The target is a NERD domain-containing protein from Listeriaceae, or possibly one domain of it: MYTLTGRGDYIIVRNKEGMEFILTGNLTKGGFIANPNAIQSWHKNTEITPISQLEKEQIMTAIMQQTIHSPFKILFDETFFHEKS

The starting binder is an antibody Fv: VH: EVQLVESGGGLVQPGGSLRLSCAASGFTFSDHDMNWVRQAPGKGLEWVGEIFTVVGRTTTHYAESVKGRFTISRDDSKNSLYLQMNSLKTEDTAVYYCARINNDFFTFSPESELEDPWGQGTTVTVSS VL: DIVMTQTPLSLSVTPGQPASISCKSSQSVEDEYGFTFLNWVLQKPGQSPQRLIYEVSKRASGVPDRFSGSGSGTDFTLKISRVEAEDVGVYYCMQVLELPTFGQGTKLEIK

In silico complex, binder last:
């Protein structure tokens, strides 16, 4: 469903229409804990398309399902990315 | 089928300029870093440079031997990669390959496994 | 730049016999997460290069299982368990952790 590419300390998420966004988070042993708040908009060239809450939830579910049986699992947890400490 | 096809090679005098093109097909060109690699006659492979674009930001890197003289660009709407070569020297004589070289630590693609295709090459000769 | 050093630079092998090529990097090609960015590329006579092995030991699509890669840190090896006539060419190791760099190449010939 999505092409997922790990580079540096982030994941590039791409769809079939050539739109993309950067998924921020933390690398862990065997995976990545992604920040749900990184899911804001699709980017293609100079075009920016906002992502609705419904689509955001669909994206997170799809990414987790795509990677759950792989050696590199992507999970979502916004509590890691809340600036309190 | 994944293909990369270079063109624009030829004979040029030292100090001259030449522009190489690489036509890509069979994959989503805009999703990938693209590279130029060259091979002087009878010699090994030498990386020339790369270009990638993520979230509207384009980054290029060059080997020190070509920095300031060569410029890599891409046109994602035409699935094309370019190499503009200026101030050419005899030591730039080589076969030039475009290549998809993967330096990602992780890739998951629903369509295909990770591939790193190379083109057939185009010959540049810099001679008086 | 990470310097990649191959030995031997030339290798003549009787068909059916094994072959081994060493590649040493000037510094580790492993990232902080344990991924190792070491590939092997084969250039057959008159052809463009093609990827043979990636991530040290993973064979590219269509590569026979007589090819195997191994190693860690700075020391890597490509082995061919039984050399065939179609295996002739120049073998390059390369690192892609940083700006890509290649070894000098190892020319494999059949005796």
């Amino acid at each position: 469903m999505y092409t997922l590419t790990g580079r540096g300390d982030y994941i590039i998420v791409r769809n079939k229409e050539g739109m993309e966004f950067i998924l921020t988070g933390n690398l862990t042993k065997g995976g990545f804990i992604a920040n749900p708040n990184a899911i804001q908009s699709w980017h293609k060239n100079t075009e920016i398309t906002p992502i609705s809450q419904l689509e955001k939830e669909q994206i997170m579910t799809a990414i987790m399902q795509q990677t759950i049986h792989s050696p590199f699992k992507i999970l979502f947890d916004e509590t890691f990315f809340h600036e309190k400490s | 089928e994944v293909q990369l096809v270079e063109s624009g090679g030829g004979l040029v005098q030292p100090g001259g300029s030449l522009r190489l093109s690489c036509a890509a097909s069979g994959f989503t060109f805009s999703d990938h870093d693209m590279n130029w690699v060259r091979q002087a006659p009878g010699k090994g492979l030498e990386w020339v440079g790369e270009i990638f674009t993520v979230v509207g930001r384009t980054t290029t890197h060059y080997a020190e031997s070509v920095k300031g003289r060569f410029t890599i660009s891409r046109d994602d709407s035409k699935n094309s990669l370019y190499l503009q070569m200026n101030s050419l020297k005899t030591e730039d004589t080589a076969v030039y390959y475009c290549a998809r070289i993967n330096n990602d630590f992780f890739t998951f693609s629903p369509e295909s496994e990770l591939e790193d295709p190379w083109g057939q090459g185009t010959t540049v000769t810099v001679s008086s | 730049d990470i310097v990649m050093t191959q030995t031997p630079l030339s290798l003549s092998v009787t068909p059916g016999q094994p072959a081994s090529i060493s590649c040493k990097s000037s510094q580790s090609v492993e990232d902080e997460y344990g991924f190792t960015f070491l590939n092997w590329v084969l250039q057959k006579p008159g052809q463009s290069p093609q990827r043979l092995i990636y991530e040290v030991s993973k064979r590219a699509s269509g590569v026979p299982d007589r090819f195997s890669g191994s190693g860690s840190g700075t020391d890597f090896t490509l082995k061919i368990s039984r050399v065939e006539a179609e295996d002739v060419g120049v073998y390059y190791c390369m690192q892609v952790l940083e700006l890509p760099t290649f070894g000098q190449g190892t020319k494999l010939e059949i005796k």

Residues are numbered sequentially along each chain, not by an antibody scheme. All structures and binding outcomes here are computed, not measured.

The site is made largely of target strands. In the starting model, heavy-chain CDR-H3 pairs backbone to backbone with target Leu4 and Gly6. CDR-H1 forms salt bridges with target Arg7 and Arg14, CDR-H2 rests on a patch around target Ile12 and Ile22, and the light chain touches target Leu27. Each design below is built on the incumbent, the best design so far, and compared with it.

The first design combines heavy-chain V54I and F105N. Val54 lies against target Ile12 and Ile22, while Phe105 shares a backbone hydrogen bond with target Gly6 and nestles among Gly6, Arg7, Leu27 and Phe72. Once the pair is introduced, the antibody is predicted to become a far weaker binder, and no reliable bound arrangement emerges. Trading a well-surrounded ring for a small polar amide looks more disruptive than lengthening a valine, but the two effects cannot be separated. The starting design remains the incumbent.

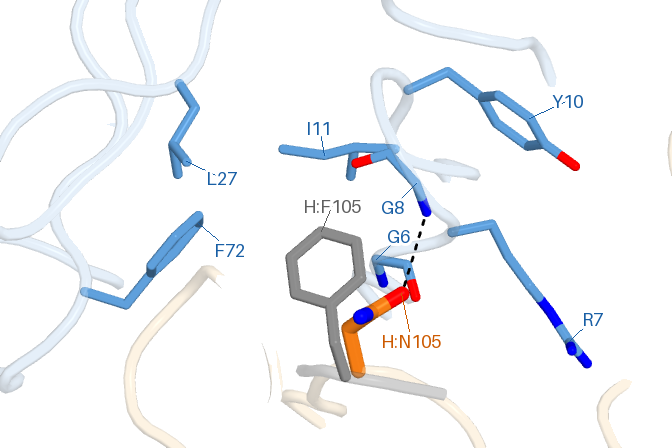
Heavy-chain F105N, with the old side chain gray, the new one orange, and target residues including Gly6, Arg7, Leu27 and Phe72 blue. These views use one predicted model apiece and draw its polar contacts as dashes; the discussion ignores those that don't recur across predictions.

The next design pairs heavy-chain D31F with F105H. Asp31 holds target Arg14 through a salt bridge, packing and a backbone hydrogen bond, and Phe105 sits as just described. Relative to the incumbent, these mutations give a roughly equivalent binder in the prediction. The antibody shifts, however, bringing Phe31 onto target Glu20, Phe21, Ile22 and His43. His105 keeps the bond to target Gly6 and touches Arg7, but leaves Leu27 and Phe72. New hydrogen bonds from CDR-H1 may offset the losses, so similar outcomes need not mean similar interfaces. Neither mutation is kept.

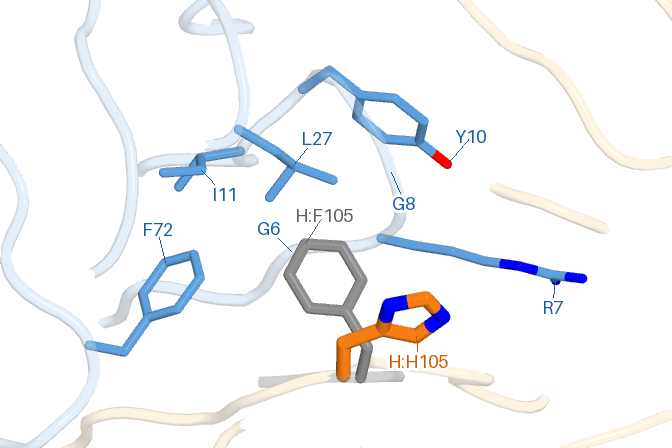
Heavy-chain F105H beside target Gly6, Arg7, Leu27 and Phe72.

Heavy-chain F106Y adds a hydroxyl to a residue that contacts target Leu4 and Phe72 and pairs its backbone with Gly6. Once it is made, the antibody is expected to grip the target more loosely than the incumbent does. The modelled complex is too uncertain to show new contacts. Plausibly, this nonpolar spot offers the hydroxyl neither room nor a partner. Phe106 stays.

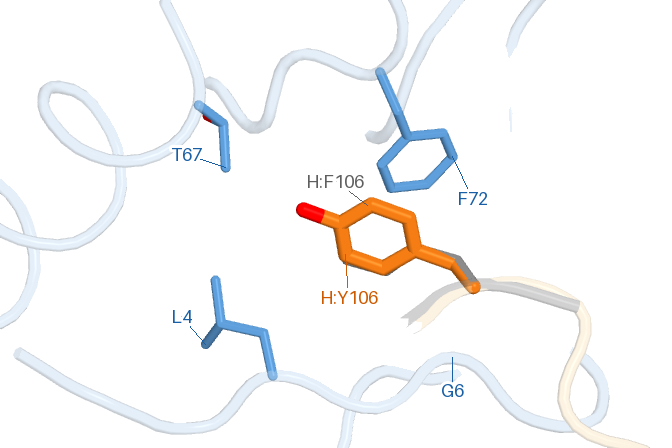
Heavy-chain F106Y among target Leu4, Gly6, Thr67 and Phe72.

Further along the loop, heavy-chain F108M replaces a residue that leans on target Leu4 and Gln66 and bonds to the Leu4 backbone. With this mutation, the antibody becomes a tighter binder in the model. Met108 preserves the backbone bond and lies against Gln66 and Thr67 on a target helix. A flexible nonpolar side chain probably follows this surface better than a rigid ring. This design becomes the incumbent.

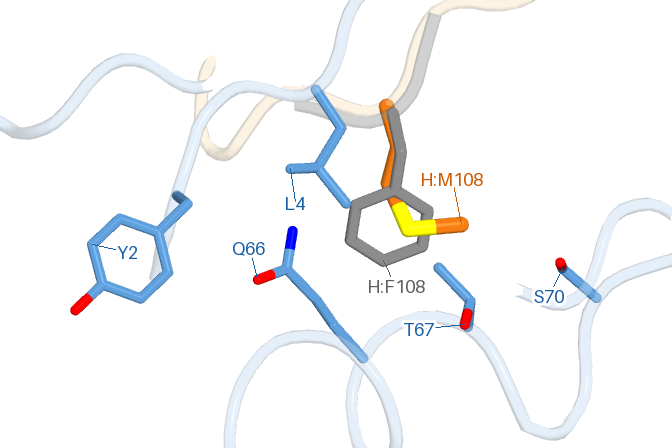
Heavy-chain F108M near target Leu4, Gln66 and Thr67.

Heavy-chain D31Y changes the aspartate that, in the incumbent, touches target Arg14 and forms a salt bridge with it. Relative to the incumbent, the mutation makes the antibody a better predicted binder. Tyr31 lies against target Arg14, makes a backbone hydrogen bond to it, and bonds to the backbone of Asn15. Elsewhere, light-chain Phe35 meets target Phe72, and heavy-chain Asn103 loses its hydrogen bond to target Arg7. Aromatic rings pack well against arginine, which, with the added bonds, may outweigh the lost charge pair. D31Y is carried forward.

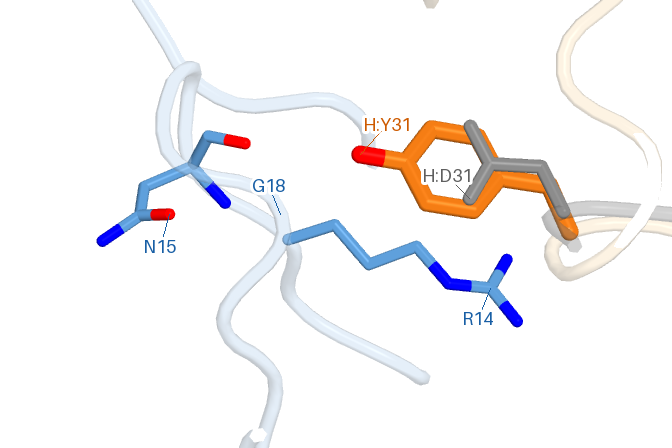
Heavy-chain D31Y with target Arg14, Asn15 and Gly18.

In CDR-H2, heavy-chain V55M lengthens a residue that contacts target Glu20, Phe21, Ile22 and His43 and makes a backbone hydrogen bond to Glu20. Once it is made, the antibody is expected to hold the target about as tightly as the incumbent does. Met55 reproduces those contacts, while packing is lost between heavy-chain Phe52 and target Arg7 and between light-chain Phe35 and target Phe72. The patch seems to accept extra length without rewarding it, and Val55 stays.

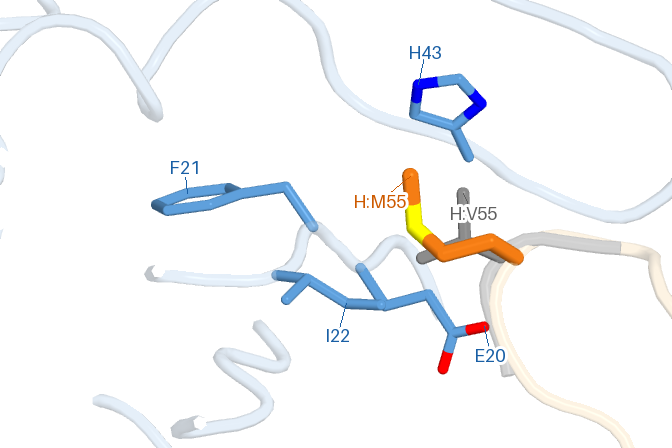
Heavy-chain V55M beside target Glu20, Phe21, Ile22 and His43.

Heavy-chain Y31E and P110M come together. Tyr31 engages target Arg14 and Asn15, and Pro110 rests on target Met1 and Thr3. Once both are introduced, predicted binding becomes much weaker, and the antibody cannot be placed on the target with confidence. Losing the ring beside Arg14 may matter, as may putting a long, flexible residue in place of proline, but this design isolates neither. Both are dropped.

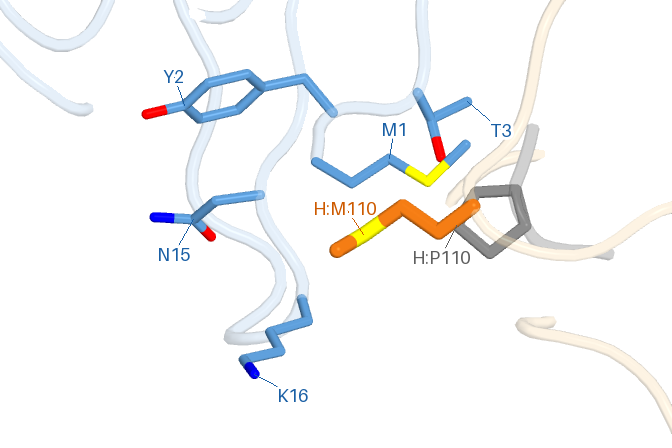
Heavy-chain P110M near target Met1, Tyr2 and Thr3.

Light-chain Y33F removes the hydroxyl from a ring that touches target Leu27. Compared with the incumbent, the result is computed to be an equivalent binder. Phe33 keeps the same contact, suggesting that the hydroxyl contributes little here. The incumbent is unchanged.

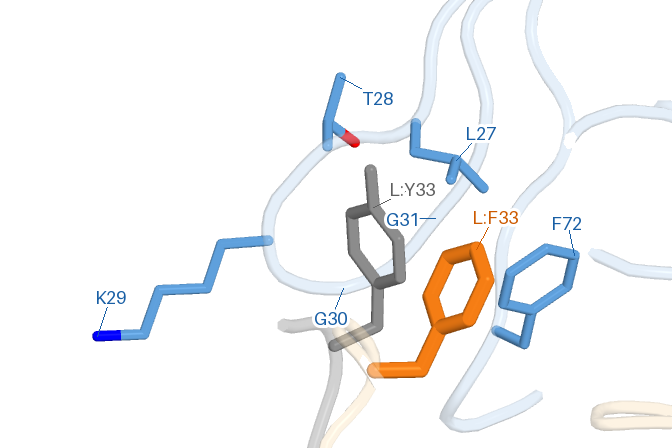
Light-chain Y33F near target Leu27, Thr28 and Phe72.

Heavy-chain V55K puts a positive charge where valine meets target Glu20, Phe21, Ile22 and His43. With it, the modelled grip is looser than the incumbent's. Although pairing with Glu20 might seem possible, Lys55 finds no lasting contact. The antibody shifts, and heavy-chain Tyr31 leaves target Arg14 and Asn15. Since methionine is tolerated, charge on a largely nonpolar patch is a likelier cause than length. Val55 is retained.

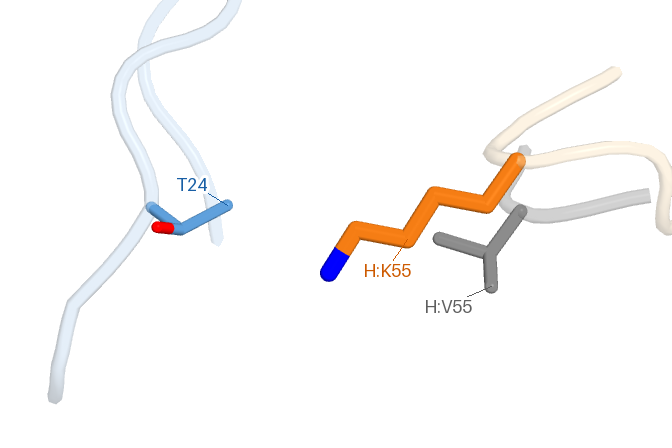
Heavy-chain V55K near target Thr24, with the old binder overlaid on the new pose.

Heavy-chain D104T alters a residue that sits against target Thr5 and forms a salt bridge with Arg7. Once it is introduced, predicted binding becomes neither tighter nor weaker. Thr104 keeps the Thr5 contact without the salt bridge. Heavy-chain Asn103 regains its hydrogen bond to target Arg7, perhaps compensating, while heavy-chain Tyr31 loses its bond to target Asn15 and heavy-chain Phe106 its packing against target Gly6. The charge at 104 appears dispensable, but the incumbent stands.

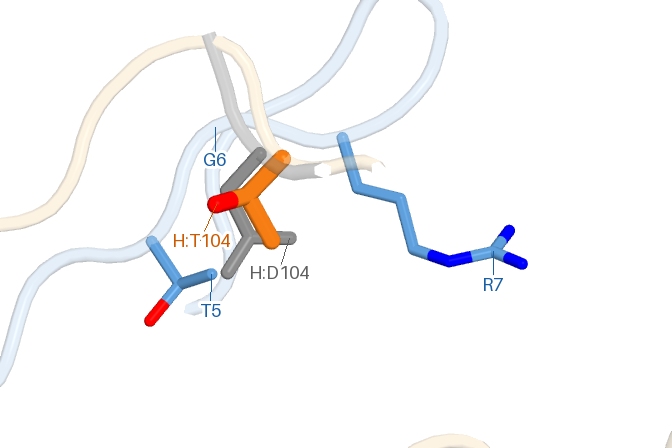
Heavy-chain D104T alongside target Thr5, Gly6 and Arg7.

Heavy-chain V54N places an amide where valine touches target Ile12. Relative to the incumbent, it makes the antibody a poorer binder in the prediction. Asn54 gains a hydrogen bond to target Tyr10 but gives up Ile12, and its heavy-chain neighbors Phe52 and Val55 lose packing against target Arg7 and Glu20, respectively. The new bond probably fails to repay the lost nonpolar contact and the cost of pulling an amide out of water. Val54 stays.

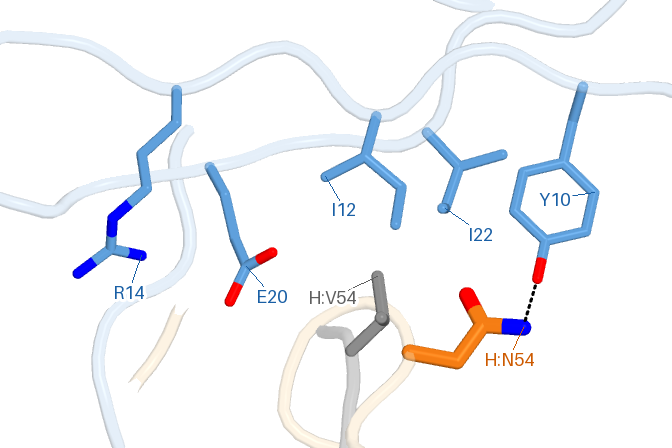
Heavy-chain V54N among target Tyr10, Ile12 and Ile22.

Heavy-chain S109A and P110S change adjacent residues. Ser109 only grazes target Thr3, while Pro110 contacts Met1 and Thr3. Once both are made, the antibody is expected to grip more tightly than the incumbent does. Ala109 settles against target Thr3, as does heavy-chain Tyr31. Ser110 has no persistent partner, and heavy-chain Phe106 loses its packing against target Gly6. Removing proline may let the loop seat the alanine, though neither mutation can be credited alone. Both are carried forward.

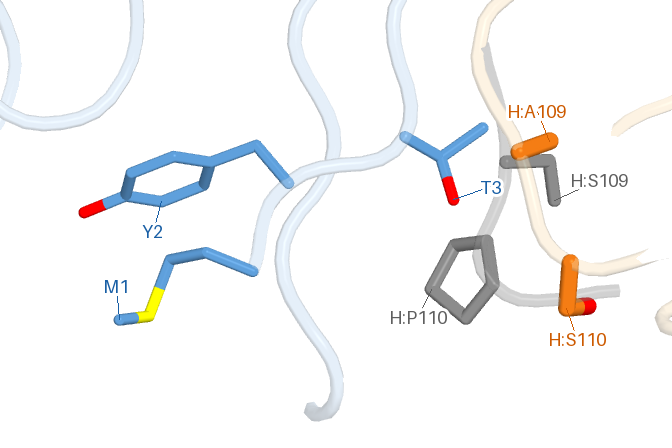
Heavy-chain S109A and P110S beside target Met1, Tyr2 and Thr3.

Another design joins heavy-chain D33E with light-chain Y33H. The aspartate forms a salt bridge with target Arg7, and the tyrosine now touches target Asp9 and Leu27. With the pair introduced, the antibody becomes a tighter predicted binder. Heavy-chain Glu33 keeps the salt bridge and also lies against Arg7, light-chain His33 retains only Leu27, and heavy-chain Phe106 again packs against target Gly6. Glutamate's longer reach is a plausible explanation, but the histidine may contribute too. This design becomes the incumbent.

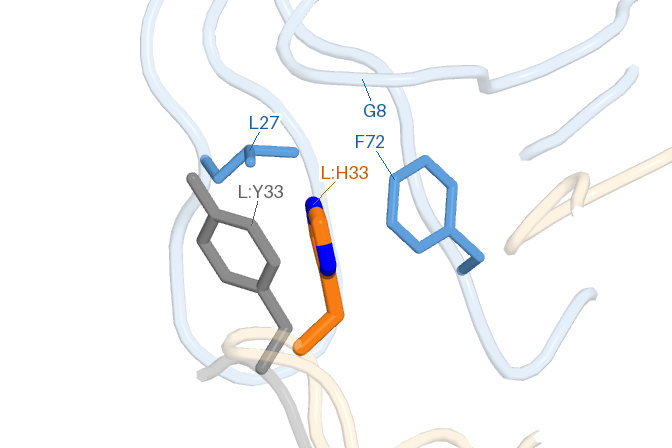
Light-chain Y33H near target Gly8, Leu27 and Phe72, with the old binder overlaid on the new pose.

Heavy-chain Y31F is then combined with light-chain H33Y. Tyr31 contacts target Thr3 and Arg14, with a backbone hydrogen bond to the latter, and His33 touches target Leu27. Relative to the incumbent, the pair yields a far poorer binder in the model. The antibody shifts, taking Phe31 to target Glu20, Phe21, Ile22 and His43, while CDR-H2 loses contacts with Ile12 and Glu20. Light-chain Tyr33 bonds to the backbone of target Thr28 and touches Phe72. Phe31 reaches the same patch in the earlier D31F design, hinting that a ring without a hydroxyl favors a competing arrangement, though neither design tests this alone. Both mutations are discarded.

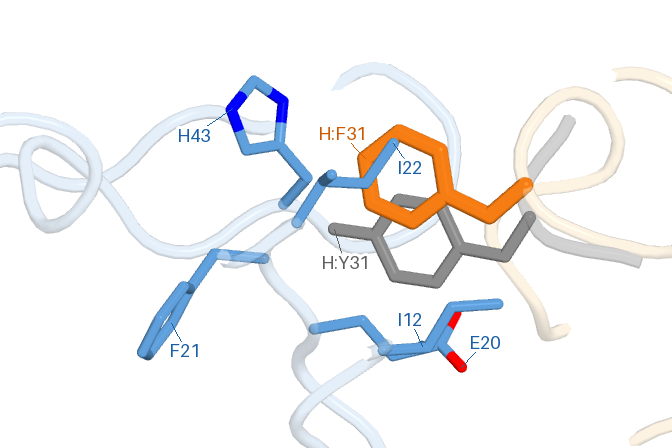
Heavy-chain Y31F near target Glu20, Phe21, Ile22 and His43, with the old binder overlaid on the new pose.

Light-chain E32Y replaces a glutamate that has no stable contact with the target. Once it is made, the predicted grip is far looser than the incumbent's. Tyr32 just brushes target Asp9, and heavy-chain Asn103 loses a hydrogen bond to target Arg7. These small changes do not explain so large a drop. Glu32 stays.

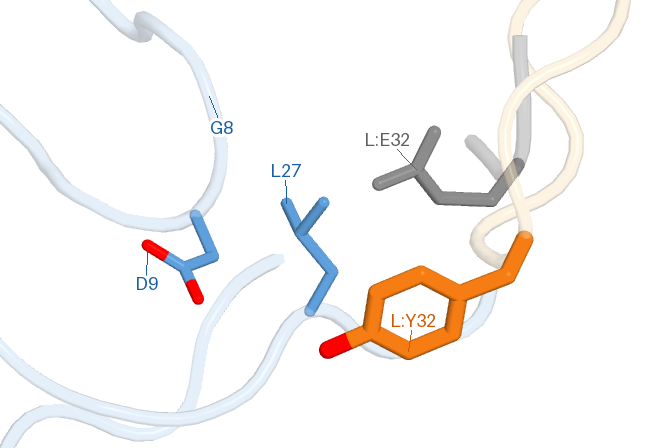
Light-chain E32Y near target Gly8, Asp9 and Leu27.

The best design overall carries heavy-chain D31Y, D33E, F108M, S109A and P110S with light-chain Y33H. Its interface is modelled with confidence, and it is predicted to bind far better than the start.

Its sequence is: VH: EVQLVESGGGLVQPGGSLRLSCAASGFTFSYHEMNWVRQAPGKGLEWVGEIFTVVGRTTTHYAESVKGRFTISRDDSKNSLYLQMNSLKTEDTAVYYCARINNDFFTMASESELEDPWGQGTTVTVSS VL: DIVMTQTPLSLSVTPGQPASISCKSSQSVEDEHGFTFLNWVLQKPGQSPQRLIYEVSKRASGVPDRFSGSGSGTDFTLKISRVEAEDVGVYYCMQVLELPTFGQGTKLEIK

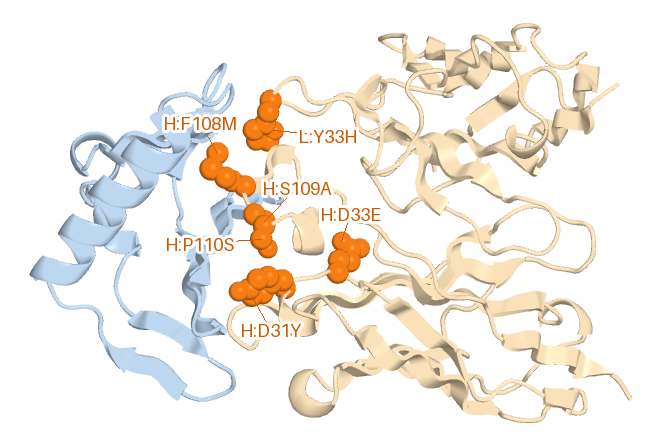
The final complex, with the target pale blue, the binder pale orange, and side chains that differ from the start as orange spheres.

Against this target, the predictions favor a heavy-chain CDR-H3 whose backbone pairs with target Leu4 and Gly6, with phenylalanines at 105 and 106 beside target Phe72 and a flexible methionine at 108 toward the helix. Small residues at heavy-chain 109 and 110 are favored as a pair. The target's arginines are best met by heavy-chain Tyr31 at Arg14 and an acidic heavy-chain residue 33 at Arg7, preferably glutamate in combination with light-chain His33 on target Leu27. Heavy-chain 104 accepts aspartate or threonine, and heavy-chain 54 and 55 do best with nonpolar side chains, for which valine suffices.

The predictions disfavor asparagine at heavy-chain 54, lysine at 55 and tyrosine at 106, as well as tyrosine at light-chain 32. They also advise caution in replacing heavy-chain Tyr31 or Phe105, although that evidence comes only from paired mutations.